The target was the DUF2187 domain-containing protein from Vagococcus.

Target sequence: MLMMSNIEIGQVVEFKSDMLSCPAMGIVEKLYDNSCIVSVKEFHPEDDNKIHELISRIVVRYRDIQVQSSEVAVVA

Starting nanobody, numbered sequentially along the chain: EVQLQASGGGLVQAGGSLRLSCAASRSISSLVGMGWYRQAPGKQRELVASILLSGRILYPDSVKGRFAISRDNAENTVYLQMNSLKPEDTAVYYCNTFDRRGNYFWGQGTQVTVSS

Predicted starting complex, target first:
């Protein structure tokens, strides 16, 4: 049973949030016990005003992370 | 480093179709945020289509049902099929991706012009 989801800083995640109308995608910036801060990179235009209000940073509960990338390409 | 090359633009009559291609210099299975944006003169760049990690696709209402994004990991290419084109779809179309540091990478744009 996966108990922690193994979320790491720098990992790309697809997530839902009660603050957004649609799923979004971004990069994990900081970890807390039950949530993380995600720097939002892709989002539906319906959420544009909310993303601007949040300065592209949103708190996401680990349980709301729907998909996480095991790999992220890093441009040197 | 990631190099993106967008192609497939051109002049087309309203109601027509075009297929744009965006080739990446490295495997797109390890990239995130592969998507298409467009910018008309005097307008802000706007999302046209994005493929999320799950395969879920985001389309704004203005193109939903007319445009389809897909990717071919074996060819490191993302496509945008544009059907039922309208003059308001006239714009320079860009593809992009981003890395885990949050840096965006943009391809050169390809002009799409839809005549009435």
């Amino acid at each position: 049973m996966l108990m922690m989801s193994n979320i790491e800083i720098g990992q790309v995640v697809e997530f839902k949030s009660d603050m957004l109308s649609c799923p979004a995608m971004g990069i994990v910036e900081k970890l807390y016990d039950n949530s993380c801060i995600v720097s939002v990179k892709e989002f539906h235009p319906e959420d544009d005003n909310k993303i601007h209000e949040l300065i592209s940073r949103i708190v996401v509960r680990y349980r709301d992370i729907q998909v996480q990338s095991s790999e992220v390409a890093v441009v040197a | 480093e990631v190099q993106l090359q967008a192609s497939g633009g051109g002049l087309v009559q309203a109601g027509g179709s075009l297929r744009l291609s965006c080739a990446a210099s490295r495997s797109i299975s390890s990239l995130v945020g592969m998507g298409w944006y467009r910018q008309a003169p005097g307008k802000q760049r706007e999302l046209v289509a994005s493929i999320l990690l799950s395969g879920r696709i985001l389309y704004p209402d203005s193109v939903k049902g007319r445009f389809a994004i897909s990717r071919d990991n074996a060819e490191n290419t993302v496509y945008l099929q544009m059907n039922s084109l309208k003059p308001e779809d006239t714009a320079v179309y860009y593809c992009n991706t981003f890395d885990r540091r949050g840096n965006y990478f943009w391809g050169q744009g390809t002009q799409v012009t839809v005549s009435s």

All structures and outcomes here came from computational prediction, and none was measured.

## Mutant 1: position 54

The first swap was Ser54 to Gln in the binder's CDR2, where serine hydrogen-bonded to the target's Glu14 through both side chain and backbone. The calculation strongly disfavored it, and the starting design remained the template. No reliable pose emerged. Glutamine can also donate hydrogen bonds, but was perhaps too long for this spot.

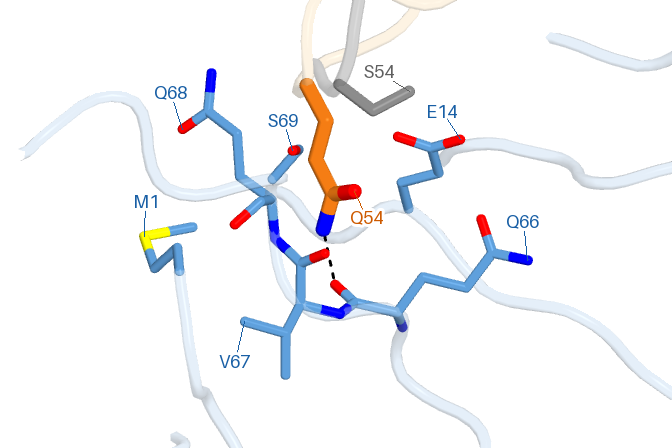
Ser54 to Gln near the target's Glu14, Val67 and Gln68, with the old side chain gray, the new one orange and target residues blue. The close-ups each come from a single predicted structure, whose polar contacts are dashed; the description keeps to bonds found in a majority of the models.

## Mutant 2: positions 33 and 101

Gly33 to Asp in CDR1 came with Arg101 to Thr in CDR3. The old residues only grazed the target's Met25 and Ile27, respectively. This pair was heavily disfavored and was dropped. Its placement was uncertain; aspartate may have been repelled by the target's nearby Glu42, though neither swap was tested alone.

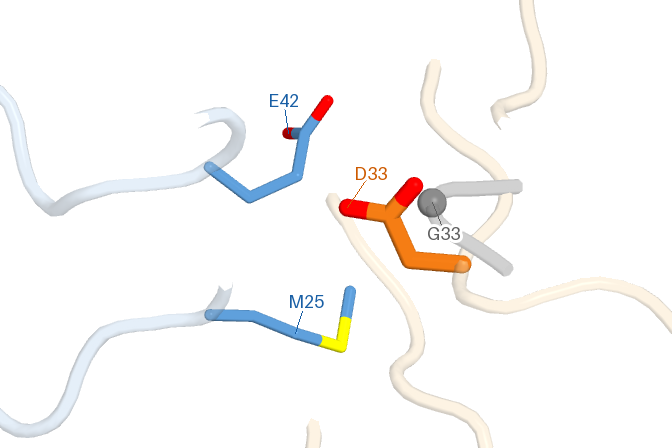
Gly33 to Asp, laid onto the earlier design's pose, beside the target's Met25 and Glu42.

## Mutant 3: position 56

Arg56 to Thr removed a CDR2 side chain that formed a salt bridge with the target's Glu14 and lay against its Pro23. The calculation favored this mutant, which became the template. Threonine hardly reached either residue, but the binder's Leu58 gained contact with the target's His44, and its Phe98 with Val12. The shorter side chain may have let the surrounding surface settle more closely.

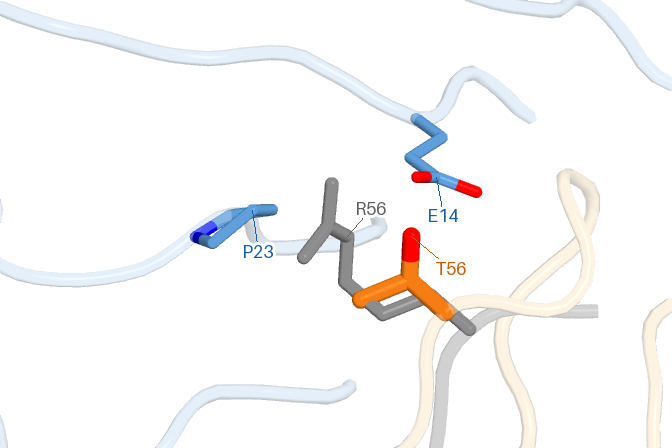
Arg56 to Thr beside the target's Glu14 and Pro23.

## Mutant 4: positions 52 and 98

Leu52 to Phe in CDR2 was combined with Phe98 to Leu in CDR3. Leu52 had rested on the target's Glu14, Pro23 and Met25, and Phe98 on its Val12, Met25, Lys41 and Glu42. The pair was favored and carried forward.

Phe52 spanned the target's Glu14, Ala24, Met25 and Glu42, while Leu98 retained only Lys41. The binder's Thr56 now hydrogen-bonded to Glu14. An aromatic ring may cover this stretch of strands better from CDR2, but the credit could not be divided.

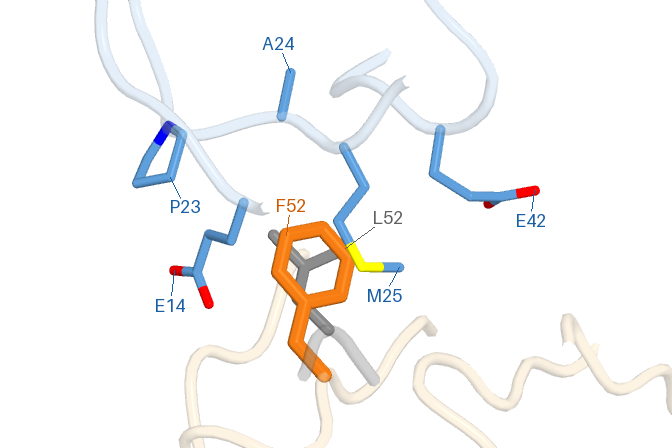
Leu52 to Phe among the target's Glu14, Pro23, Ala24, Met25 and Glu42.

## Mutant 5: positions 32 and 33

Val32 to Leu and Gly33 to His altered neighbors in CDR1. Valine sat against the target's Val12 and Met25, and glycine brushed Met25. The calculation disfavored the combination, so the template stood. Leu32 kept valine's partners, and His33 gained a hydrogen bond to the target's Glu42. These contacts did not explain the decline, though the added bulk may have crowded the loop.

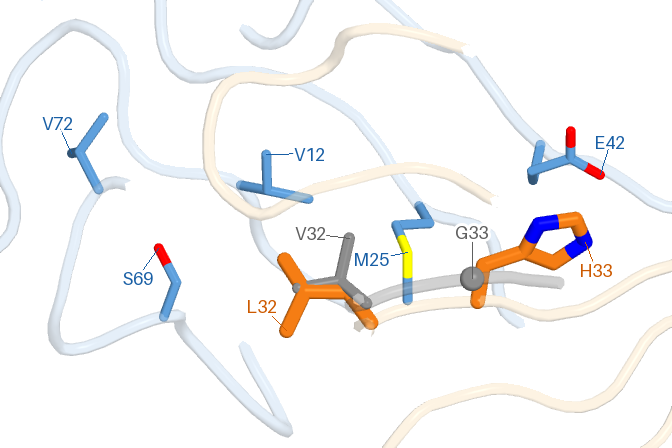
Val32 to Leu and Gly33 to His near the target's Val12, Met25 and Glu42.

## Mutant 6: position 32

Val32 to Met changed only the residue lying on the target's Val12 and Met25. It was favored, giving a new template. Methionine kept those contacts and extended to the target's Ser69, which also formed a hydrogen bond with the backbone of the binder's Arg100. A flexible, unbranched nonpolar chain probably followed this surface farther than valine could.

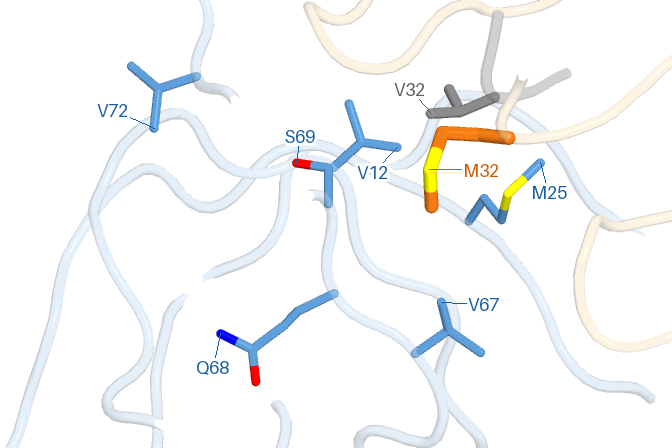
Val32 to Met beside the target's Val12, Met25 and Ser69.

## Mutant 7: position 58

Leu58 to Trp enlarged a CDR2 residue nestled against the target's Cys22, Phe43 and His44. The swap was sharply disfavored and discarded. The prediction found no dependable binding arrangement, suggesting that this patch between target loops could not accommodate an indole ring.

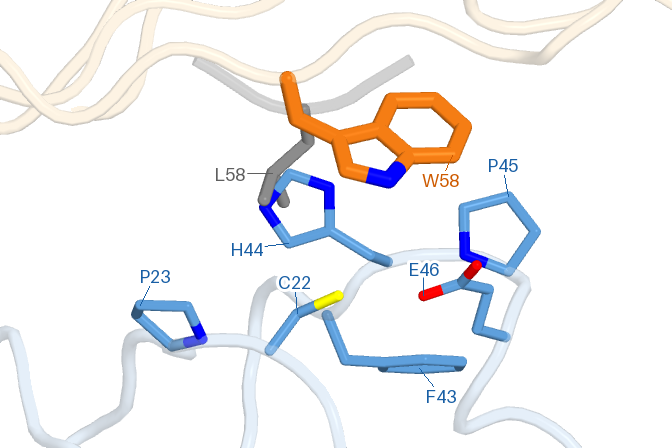
Leu58 to Trp near the target's Cys22, Phe43 and His44.

## Mutant 8: position 99

Asp99 to Gly removed a CDR3 side chain that had only marginal contact with the target's Val12. The calculation disfavored it, and aspartate stayed. Glycine made the same faint contact, so the interface offered no explanation. Its extra backbone freedom may have loosened the loop.

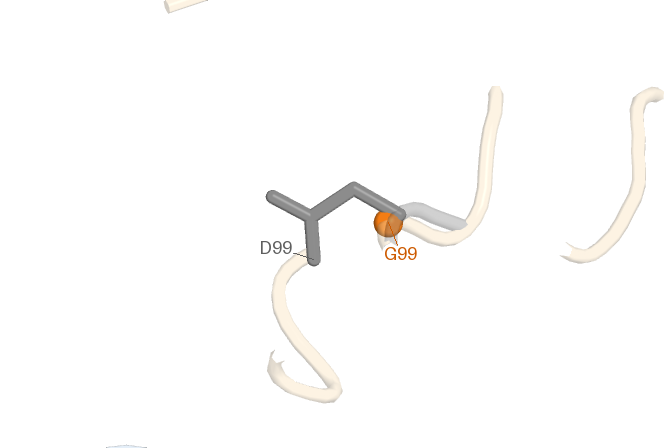
Asp99 to Gly, with no target residue close enough to be drawn.

## Mutant 9: position 58

Leu58 to Thr put a smaller, more polar residue where leucine met the target's Cys22, Phe43 and His44. This mutant was strongly disfavored and was set aside. Threonine reached only His44. Together with the tryptophan result, this suggested a need for a nonpolar side chain of about leucine's size.

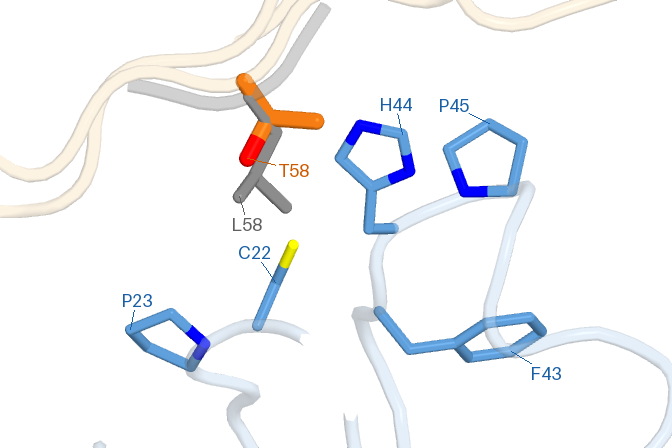
Leu58 to Thr near the target's Cys22, Phe43 and His44.

## Mutant 10: position 52

Phe52 to Lys replaced the ring covering the target's Glu14, Ala24, Met25 and Glu42. The calculation disfavored it by a wide margin, and phenylalanine was retained. Lysine formed a salt bridge with Glu42 but lost Ala24, while the binder's Tyr37 and Tyr104 lost their hydrogen bonds to Glu42. The charge pair apparently could not repay the loss of broad nonpolar coverage and existing bonds.

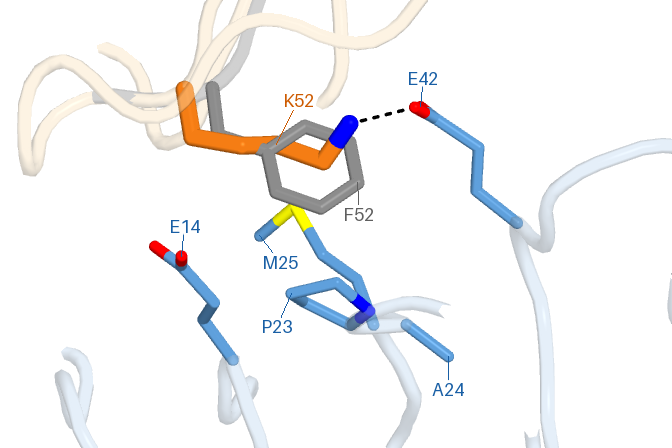
Phe52 to Lys among the target's Glu14, Ala24, Met25 and Glu42.

## Mutant 11: position 54

Ser54 to Ile exchanged the hydroxyl bonded to the target's Glu14 for a branched hydrocarbon. It was heavily disfavored, leaving the template unchanged. Isoleucine pressed against the target's Glu14 and Val67 without the hydrogen bond. Since glutamine had also fared badly, the site seemed to need a donor that was small as well.

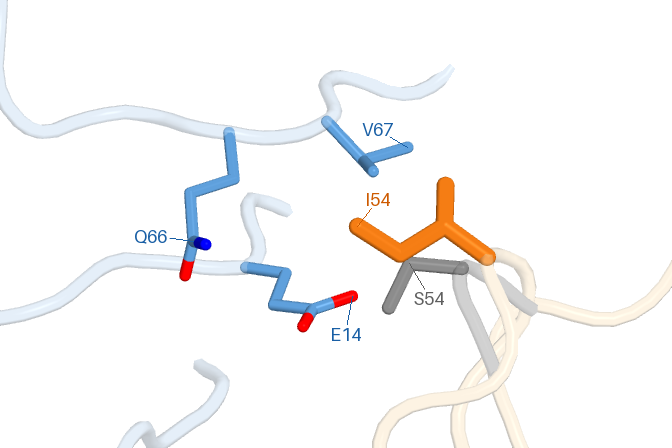
Ser54 to Ile beside the target's Glu14 and Val67.

## Mutant 12: position 104

Tyr104 to Arg changed a CDR3 residue that hydrogen-bonded to the target's Lys41 backbone and Glu42, and also leaned on Glu42. The calculation was essentially indifferent, so tyrosine stayed. Arginine preserved the bond to Lys41 and formed a salt bridge with Glu42, probably an even trade between long side chains that can donate hydrogen bonds.

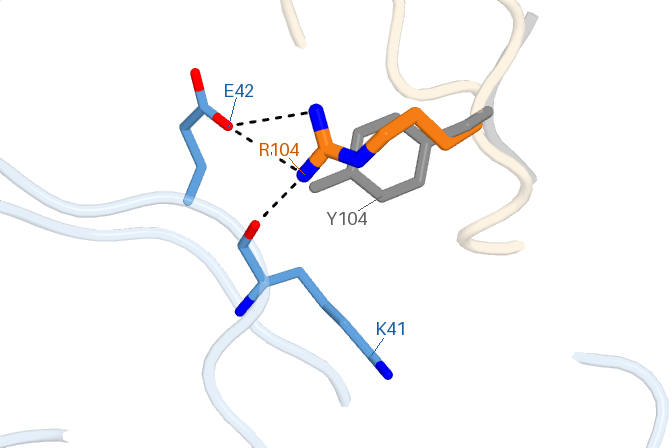
Tyr104 to Arg beside the target's Lys41 and Glu42.

## Mutant 13: position 102

Gly102 to Leu added a side chain where CDR3 skimmed the target's Val12, Ile27 and Lys41. The swap was strongly disfavored and was not kept. Leucine made fuller contact with these residues, but the binder's Tyr104 lost its bond to the Lys41 backbone. The bulk may have displaced the loop, or the turn may have depended on glycine's flexibility.

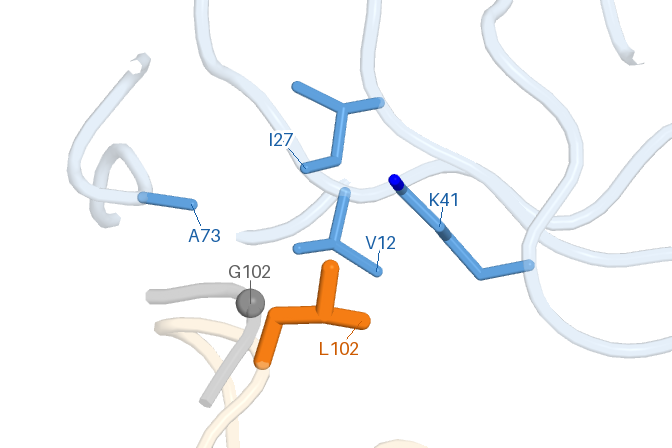
Gly102 to Leu near the target's Val12, Ile27 and Lys41.

## Mutant 14: positions 32 and 58

Met32 to Gln and Leu58 to Gln made both sites polar. Methionine had touched the target's Val12, Met25 and Ser69, and leucine its Cys22, Phe43 and His44. The calculation sharply disfavored the pair, and the template held.

Gln32 lost Met25. Gln58 lost Cys22 and Phe43, although it hydrogen-bonded to the target backbone at Pro23 and His44. The new bonds seemingly did not replace the nonpolar contacts, but each swap's share was unknown.

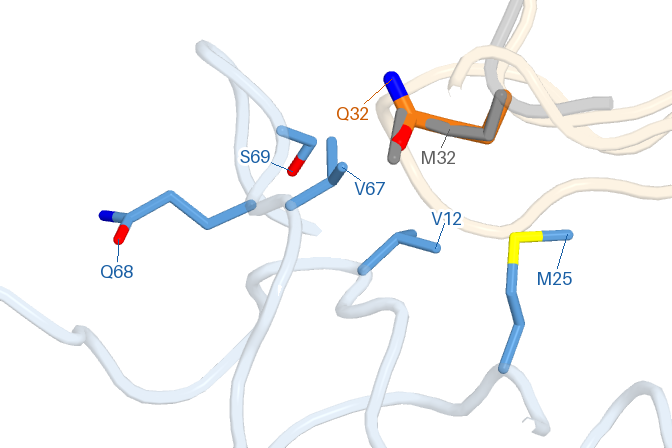
Met32 to Gln near the target's Val12, Met25 and Ser69.

## Mutant 15: positions 33 and 100

Gly33 to Ser accompanied Arg100 to Ala in CDR3. Glycine lay just within reach of the target's Met25, while arginine touched its Glu71 and bonded through the backbone to its Ser69. This mutant was favored and became the template.

Ser33 hydrogen-bonded to the target's Glu42, though the binder's Tyr104 stopped doing so. Ala100 kept arginine's contacts, so the long side chain seemed dispensable. Serine may fit better than aspartate or histidine by being both small and uncharged, but every swap at 33 came paired with another.

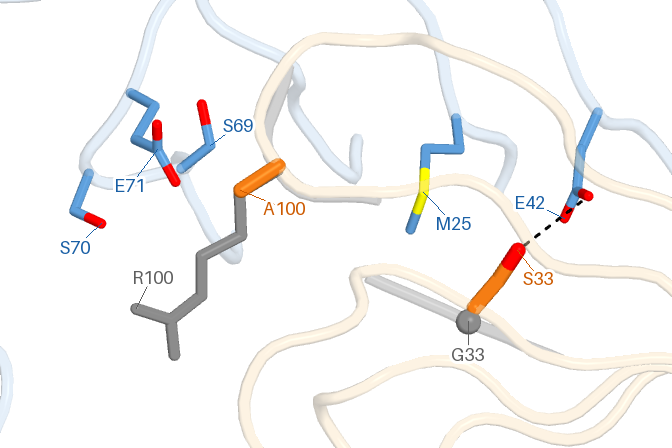
Arg100 to Ala and Gly33 to Ser near the target's Met25, Glu42, Ser69 and Glu71.

## Mutant 16: position 50

Ser50 to Asn lengthened a CDR2 residue hydrogen-bonded to the target's Glu42. It was neither favored nor disfavored, and serine remained. Asparagine kept the bond, while the binder's Tyr104 regained its own to Glu42 and Ser33 lost one. The donors around this carboxylate appeared able to stand in for each other.

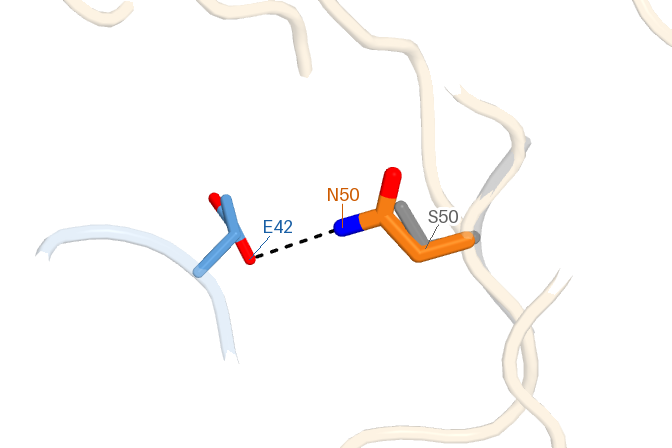
Ser50 to Asn beside the target's Glu42.

## Mutant 17: positions 99 and 104

Asp99 to Glu was paired with Tyr104 to Arg. Aspartate scarcely met the target's Val12; tyrosine lay along its Lys41 and Glu42, bonding to the Lys41 backbone. The calculation showed no real preference, and neither swap was adopted. Glu99 remained peripheral, and Arg104 again kept the backbone bond and paired with Glu42. Both substitutes probably preserved what mattered in the originals.

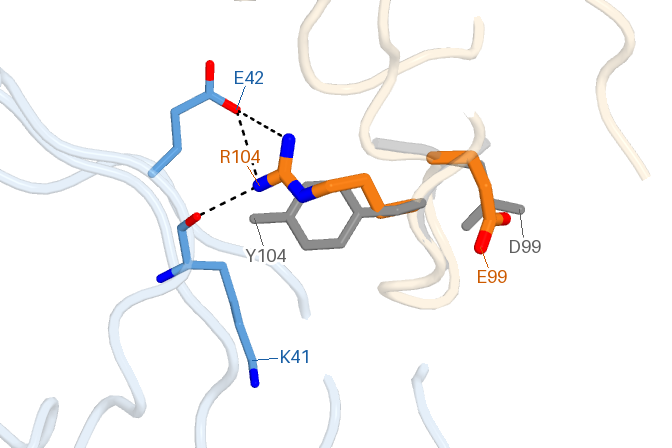
Tyr104 to Arg and Asp99 to Glu, shown with the target's Lys41 and Glu42.

## Mutant 18: positions 54 and 100

Ser54 to Ala came with Ala100 to Arg, a return to the starting residue. Serine had bonded to the target's Glu14, while alanine touched its Glu71 and made a backbone bond to its Ser69. The pair was disfavored and left behind.

Ala54 lost the hydrogen bond, whereas Arg100 kept alanine's contacts and also leaned on Ser69. The missing hydroxyl was a plausible cause, consistent with the other swaps at 54, though arginine could have contributed.

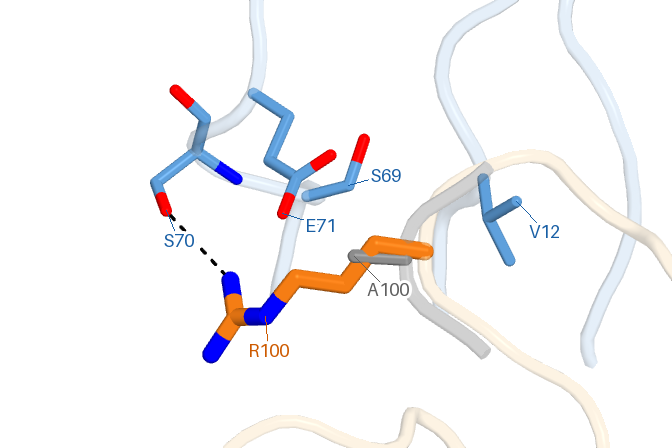
Ala100 to Arg near the target's Val12, Ser69 and Glu71.

## Mutant 19: position 98

Leu98 to Lys introduced a charge where leucine rested on the target's Met25 and Lys41. The calculation strongly disfavored it, and leucine stayed. Lysine retained only Met25, and the binder's Tyr104 no longer lay against Lys41 and Glu42. A positive charge was probably unwelcome beside the target's own lysine, on a surface that had accepted phenylalanine and leucine.

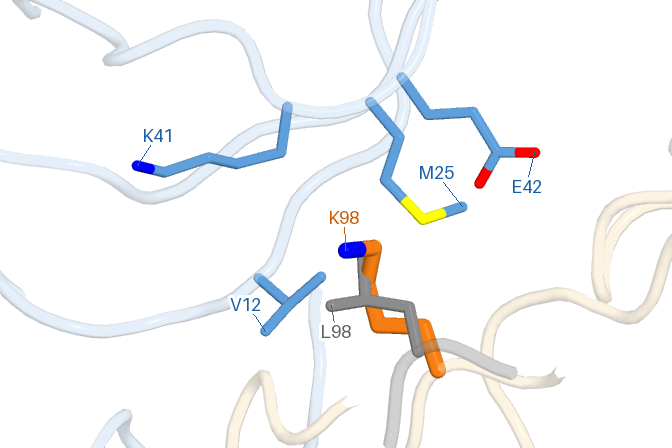
Leu98 to Lys near the target's Met25, Lys41 and Glu42.

## The resulting design

Mutant 15 was the best overall, strongly favored over the start and with a confidently predicted interface. It carried Val32 to Met, Gly33 to Ser, Leu52 to Phe, Arg56 to Thr, Phe98 to Leu and Arg100 to Ala.

Final sequence: EVQLQASGGGLVQAGGSLRLSCAASRSISSLMSMGWYRQAPGKQRELVASIFLSGTILYPDSVKGRFAISRDNAENTVYLQMNSLKPEDTAVYYCNTLDARGNYFWGQGTQVTVSS

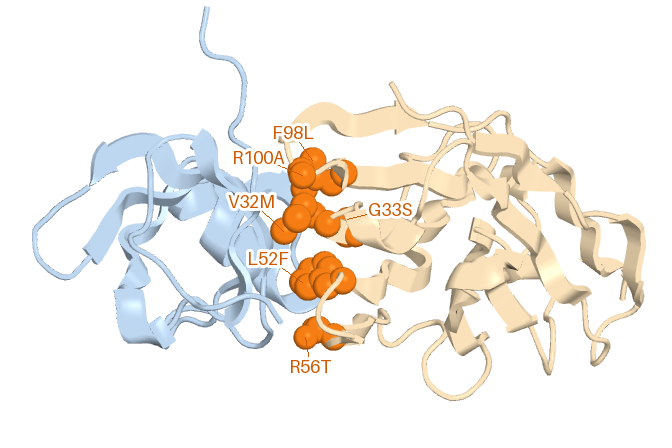
The whole final complex, with the target pale blue, the binder pale orange and side chains that differ from the start as orange spheres.

The predictions favored nonpolar coverage around the target's Met25, supplied by the binder's Met32, aromatic Phe52 and Leu98, with Leu58 fitted against the target's Phe43 and His44. For the target's acidic residues, the favored designs used small, neutral donors: Ser54 and Thr56 for Glu14, and Ser33 and Ser50 for Glu42. Asparagine served equally at binder position 50, as did arginine in place of Tyr104 for bonding to the target's Lys41 backbone.

The predictions argued against lysine at binder positions 52 and 98, larger or more polar residues at 58, longer or nonpolar ones at 54, bulk at 102 and glycine at 99. An added salt bridge or hydrogen bond was not enough where it cost a close nonpolar fit.